Target, a PD-(D/E)XK endonuclease-like domain-containing protein from an Acidobacteriota bacterium: MTAVNGVGGKEAAMAEKRDEVFIWITWLSKVMAGEHACEWASWFKAHHENYAKVPSDFDIAKWKIEHTRRLRELRLQRQKLGERVFVEGENQIRCASPQGMIVAGKPDLISVRNGAPKIYDVKTGQPRSSNEVQVMLYMHLLPQAIPAYRGMRPTGCVVYNDSRVEIPAEAVDESFAENFEYFLDVIGSEAAAIKVPSRNECKFCDIAKSECPERIEG

Starting binder, a nanobody numbered sequentially along its chain: QVQLVESGGGSVQAGGSLRLSCAASGYTLKNALNAWFRQAPGKGDERVAVIRAPLGLTNYADSVKGRFTISQDNAKNTVYLQMNSLKPEDTALYYCASFRRGKPSGNSGNWGQGTQVTVSS

The predicted pose of the binder on its target:
């Protein structure tokens, strides 16, 4: 009953504030790349869980099948070249910021050759700059998160269906680190981040109108 | 009094160009996320382009990428949208909006009234 959602009572939201602010690297990458103008969506999810969600028609099963196939192919390829390969759960990043915020991510594949780590991320969709930022964030955080990589400067690679984007260690420079800290602070702040309602972003946002009255549907 | 005023709209043939301006008064664009939106009849607001302080990061809707350019002149407190290679489907009311980090309630931004762009075949 749509009318009841519009009447005064904004606090029908069921969202629960998290004990610790929690940020996925994939959220940061899209905000940092400018792909997501609505910082608020990431901010809200970083501070809350169990919020009311819009049902998704995204075919997660189809995506998982293709992603898994491509990741297995990549793993075998790197192993055939004699590299040590670590996949998914072996690569879990979980860092606490100085402010106590949790930053988490899970690189698809890390290969080590002659002691030099390289991070691979498999993408099944079209190239986007946020894909490169995601790998750069992994490169930045891996040495901080996993003792085996401490002191190292990983390289990266975004793997598309028909191409690859190589990312040198130097891409993660002081400017990139400053941008990371800036956006981490924006999303991790107690103050609400910028909400930018739009048809083209809200269409893919899972936060329901009961949680976000400004949500644009259509 | 916050006011965002658009100008530069009009009618143009397909393939043509227009430059929209959005001048702000009572409000400083320098420290905000500034955006151009468009609304075609019967559709929700589409975000066309964004320029975000303090880094000056830009982003564009896929439908206009490569054809439109957002820019900002902080001395004039004005945001611009250069629209090239216009198509009939770009016909819409174009308006600017400016957003700052708000209260926890997710406060809405400041919006202009809009300027009509009509692209004929």

All structures and outcomes here come from computed predictions, not from measurements.

## Design 1

Problem: How do the binder mutations L33E in CDR1 and R52K and L57I in CDR2 look for binding?

Solution: Very poor; predicted binding deteriorates sharply. Originally, binder L33 rests against target A37, I194 and V196, and binder L57 against target F183. Binder R52 forms a salt bridge with target E39 and hydrogen bonds to the target backbone at V31 and H36. The variant cannot be placed reliably. A charge in a nonpolar patch and lysine's more limited hydrogen bonding are plausible causes, but neither is isolated.

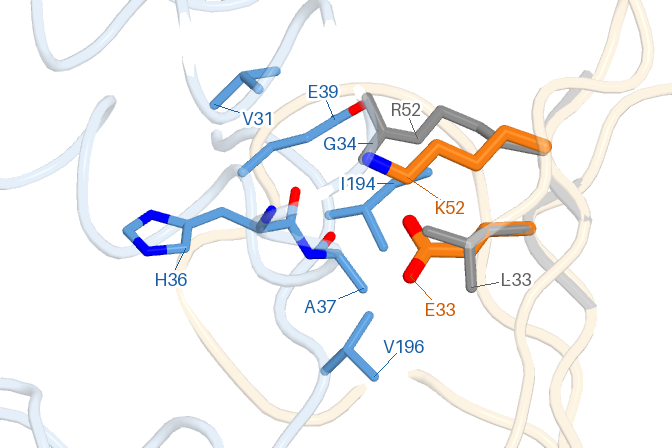
R52K and L33E overlaid on the earlier pose near target A37, E39 and I194, with old side chains gray, new ones orange and target residues blue. Throughout, dashed lines are the polar contacts of just the one model drawn; the text follows the consensus of the predictions, so the two can differ.

## Design 2

Problem: Does R52H, with G102W and G106D in CDR3, make the binder–target association less stable?

Solution: Yes, the modelled association becomes far less stable, with no dependable pose. Histidine is shorter than arginine and mostly neutral, so it probably cannot keep the salt bridge to target E39. The glycines only graze the target, but replacing them could also distort CDR3.

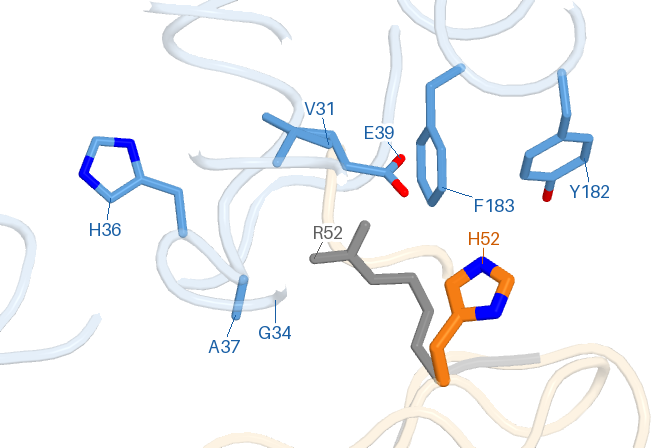
R52H overlaid on the earlier pose, near target V31, H36 and E39.

## Design 3

Problem: What is the net effect on binding when the running best takes L29F in CDR1?

Solution: Essentially none is predicted, and the mutation is dropped. Neither side chain makes a lasting contact with the target, which may explain the indifference.

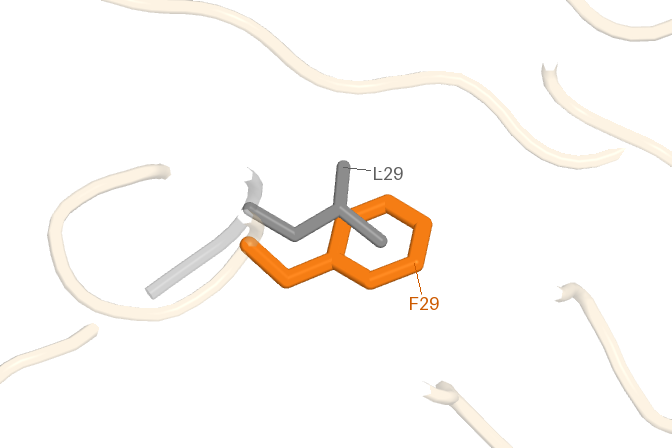
L29F, with no target residue near enough to draw.

## Design 4

Problem: How does N59L in CDR2 look for binding?

Solution: Very poor; computed binding falls steeply. Binder N59 sits against target G34 and hydrogen bonds to its backbone. Leucine is similar in size, but its side chain cannot make that bond. This suggests a need for polarity, although the variant's placement is too uncertain to show it.

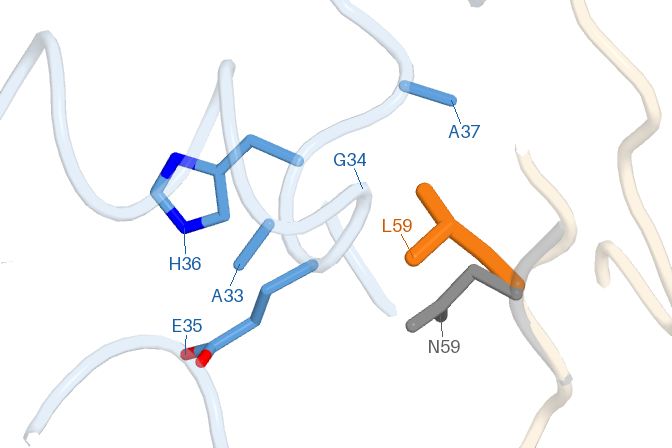
N59L overlaid on the earlier pose, beside target A33, G34 and E35.

## Design 5

Problem: Does F99H in CDR3 make the association less stable?

Solution: Yes, much less stable in the prediction. Binder F99 covers target I194 and V196, and no trustworthy pose emerges with histidine. The smaller, more polar ring is probably a poor partner for these hydrophobic side chains.

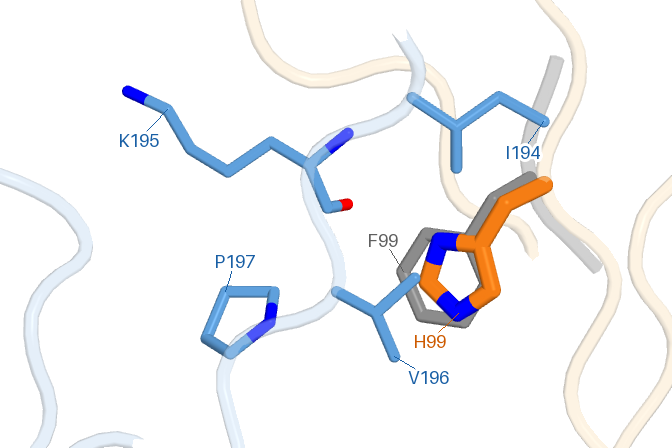
F99H beside target I194, K195, V196 and P197.

## Design 6

Problem: What is the net effect of combining L55F in CDR2 with F99V and G106V in CDR3?

Solution: A large net loss in predicted binding. Binder L55 normally lies against target N179 and F183, but the variant's contacts are uncertain. Phenylalanine might crowd that spot, binder V99 might fall short of target I194 and V196, or G106V might strain the loop. These effects cannot be separated.

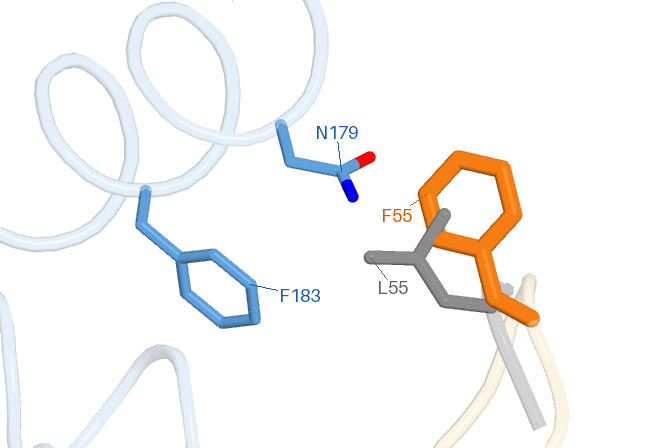
L55F overlaid on the earlier pose, near target N179 and F183.

## Design 7

Problem: How do L33Y in CDR1 and R52L and P54V in CDR2 look for binding?

Solution: Very poor; modelled binding is far weaker, without a reliable pose. R52L removes the charge that pairs with target E39, L33Y adds bulk beside target A37, and P54V replaces a proline resting on target Y182. Any of them could contribute.

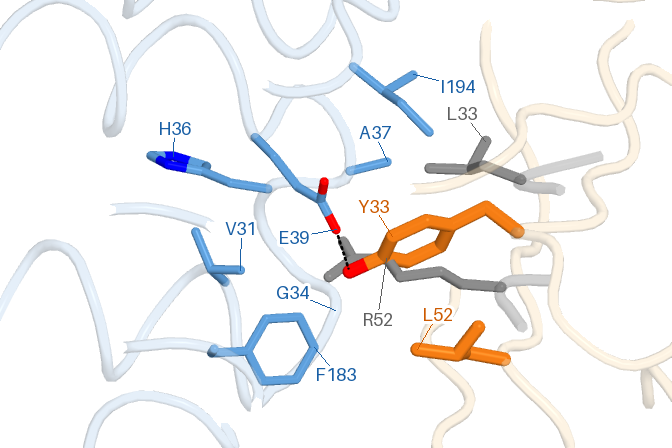
L33Y and R52L near target A37, E39, F183 and I194.

## Design 8

Problem: Does N59S in CDR2 make the association less stable?

Solution: No, the predicted association becomes more stable, making this the running best. Serine keeps the hydrogen bond to the backbone of target G34. Binder R52 trades its backbone bonds for a hydrogen bond to target Y182 and packing against target E39 and I194, while binder D45 loses a backbone bond to target R199. The smaller polar residue may let CDR2 settle differently.

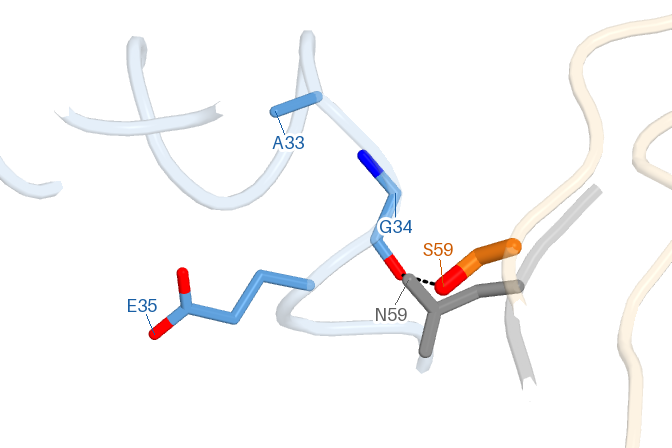
N59S beside target A33, G34 and E35.

## Design 9

Problem: What is the net effect when CDR2 of the running best takes A53E, L57I and S59N?

Solution: A net gain in computed binding, and all three carry forward. The restored binder N59 now bonds to the backbone of target A33 and lies against target G34 and E35. Binder I57 keeps target F183 but gives up G34, and binder position 53 has no persistent contact before or after. In the framework, binder F37 and K43 gain packing against target V196 and R199, respectively, though the latter pair share a charge. No single mutation can take the credit.

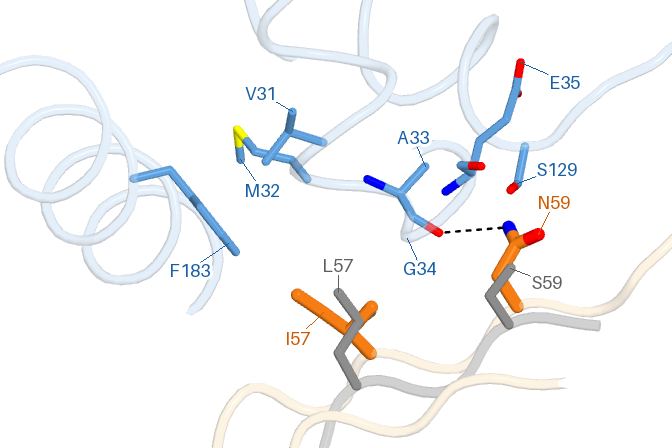
L57I and S59N near target A33, G34, E35 and F183.

## Design 10

Problem: How do I57L in CDR2 and R100G and G106N in CDR3 look for binding?

Solution: Very poor; predicted binding deteriorates greatly. Yet binder L57 reaches target A33 as well as F183, and binder N106 settles against target K195 and E214. Binder position 100 only brushes target I194 either way. The contacts do not explain the loss.

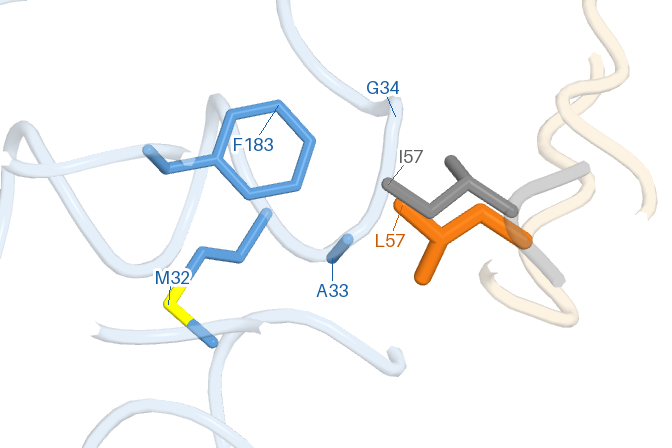
I57L near target M32, A33, G34 and F183.

## Design 11

Problem: Does R100K in CDR3 make the association less stable?

Solution: No, computed stability is about the same, so the running best stands. Both side chains are long and positive, and both merely skim target I194. Binder L33 loses its contact with target I194 at no evident cost.

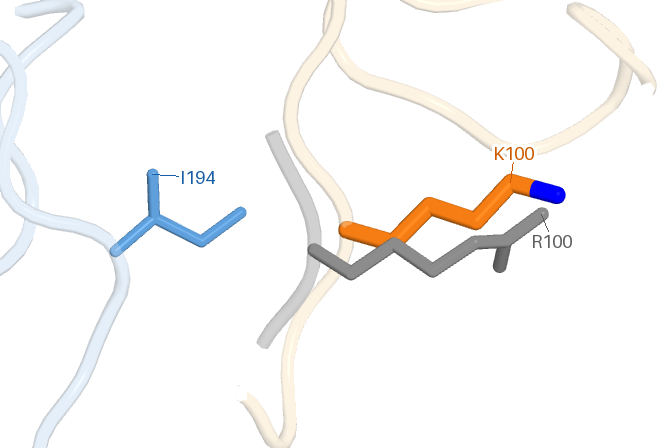
R100K beside target I194.

## Design 12

Problem: What is the net effect of R100G alone?

Solution: A net loss in predicted binding. The glancing contact with target I194 remains, but neighboring binder R101 loses its salt bridge to target D185 and its packing against target V186. Glycine may loosen the loop in a way that lysine does not, which could also account for part of the loss in design 10.

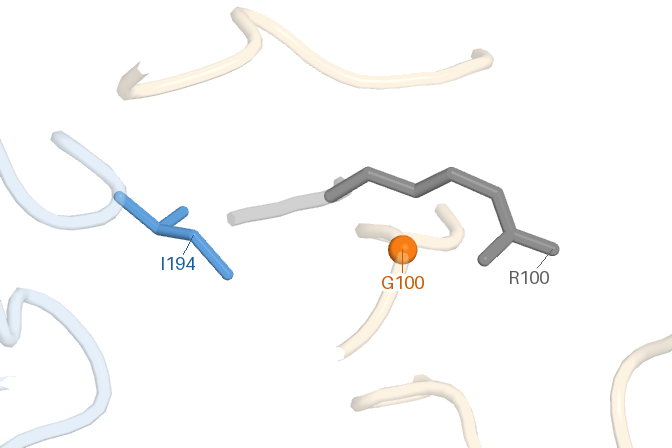
R100G beside target I194.

## Design 13

Problem: How does R101P in CDR3 look for binding?

Solution: Poor; modelled binding deteriorates. Proline touches target Y182 but gives up arginine's contacts with target D185 and V186. The new packing apparently cannot replace a long side chain that offers both a salt bridge and a nonpolar stem.

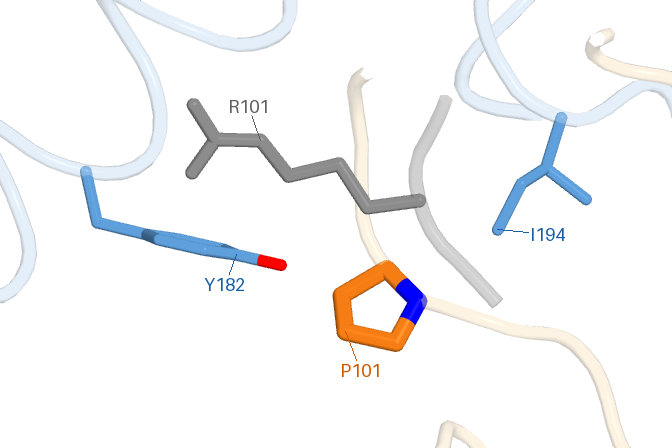
R101P near target Y182 and I194, with the old binder overlaid on the new pose.

## Design 14

Problem: Do L33W in CDR1 and G106D and N107G in CDR3 make the association less stable?

Solution: Yes, it is predicted to be far less stable. Binder W33 keeps target A37 and I194 and adds V196, but the pose moves, parting binder F37 from target V196 and binder K43 from target R199. Tryptophan may wedge the surfaces apart. The CDR3 positions remain marginal contacts, though their mutations could also matter.

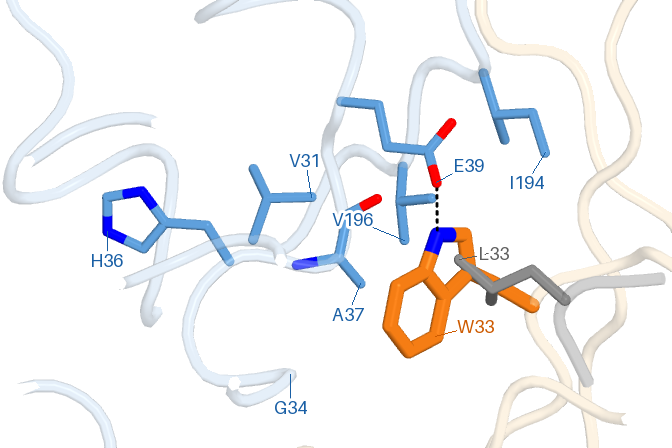
L33W near target A37, I194 and V196.

## Design 15

Problem: What is the net effect when the running best takes P54N in CDR2?

Solution: A net gain in predicted binding, giving a new running best. Neither residue holds a steady target contact in this background. Binder L33 loses target I194 and binder R52 loses its bond to target Y182, so contacts do not account for the gain. Removing proline's backbone restraint may let CDR2 relax.

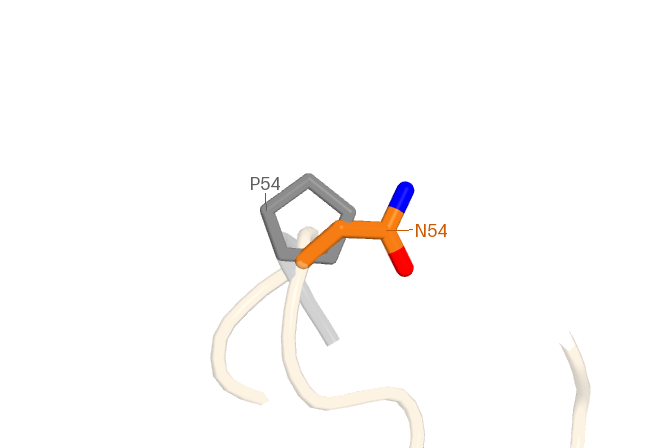
P54N, with no target residue near enough to draw.

## Design 16

Problem: How do L55N in CDR2 and F99W and R100N in CDR3 look for binding?

Solution: Unremarkable, with computed binding about unchanged, and none is kept. Binder N55 stays against target Y182 and F183 and adds a hydrogen bond to target N179. Binder W99 still covers target I194 and V196, while binder N100 stays peripheral. The main contacts survive, although gains and losses could be cancelling.

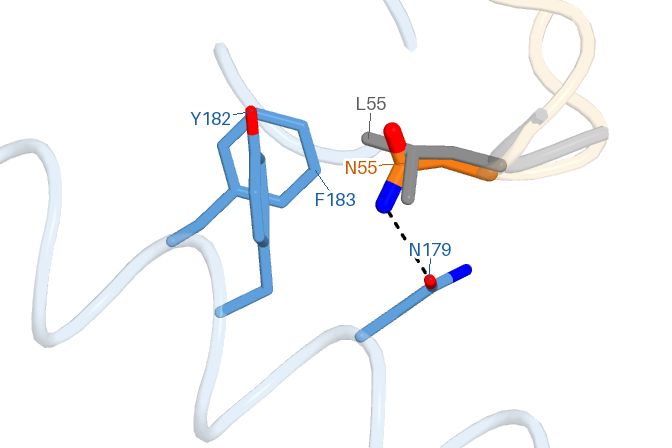
L55N beside target N179, Y182 and F183.

## Design 17

Problem: Does N59R in CDR2 make the association less stable?

Solution: Yes, the modelled association becomes much less stable. Arginine still touches target G34 but loses the hydrogen bond to target A33 and the contact with target E35. Elsewhere, binder L33 leaves target A37 and binder L55 loses its backbone bond to target N179. Taken with serine and leucine, this suggests that the site needs a side chain both short and able to hydrogen bond.

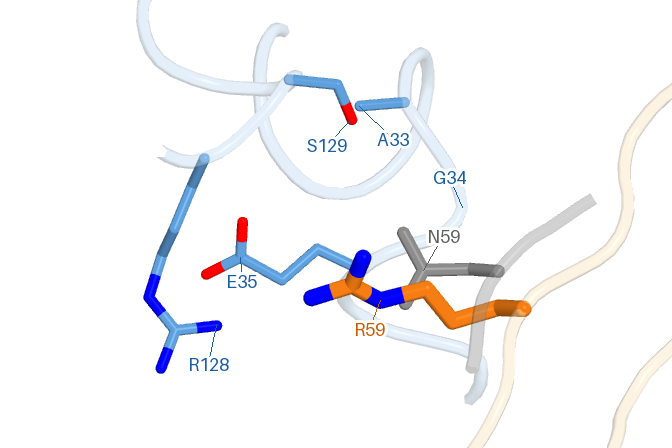
N59R near target A33, G34, E35 and R128.

## The overall best

Design 15 carries A53E, P54N and L57I and is predicted to bind far better than the start, with a confidently modelled interface.

Its sequence: QVQLVESGGGSVQAGGSLRLSCAASGYTLKNALNAWFRQAPGKGDERVAVIRENLGITNYADSVKGRFTISQDNAKNTVYLQMNSLKPEDTALYYCASFRRGKPSGNSGNWGQGTQVTVSS

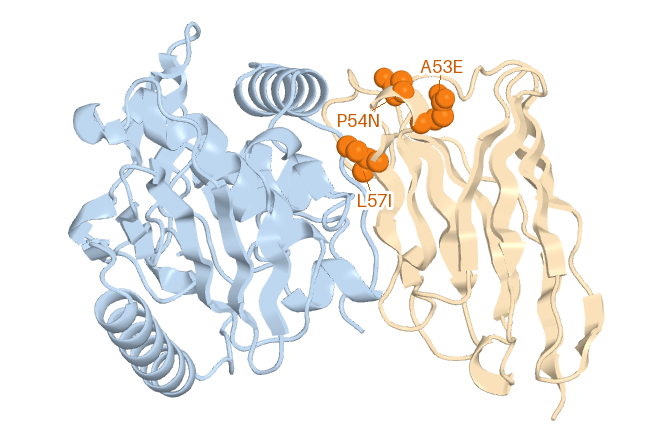
The final complex, with the target pale blue, the binder pale orange and side chains that differ from the start as orange spheres.

## What this target wants

The predictions favor hydrophobic cover at several sites. Target I194 and V196 suit a large aromatic at binder position 99: phenylalanine serves, tryptophan is tolerated in combination, and histidine is very costly. Binder L33 covers target A37, while binder L55 and I57 meet the patch formed by target Y182 and F183.

They also favor a short polar residue, asparagine or serine, at binder position 59, bonding to the target backbone at A33 or G34. Binder R52 and R101 pair with target E39 and D185, respectively. The framework, never mutated here, adds salt bridges from binder E46, R47 and D62 to target R199, E201 and R128, in that order.

Residues with little direct contact matter too: predicted binding prefers asparagine to proline at binder position 54, and arginine or lysine to glycine at 100. The predictions also argue against leucine or arginine at binder position 59 and proline at 101. Every design replacing binder L33, R52 or G106 fares far worse, so keeping them is prudent, although none was changed alone.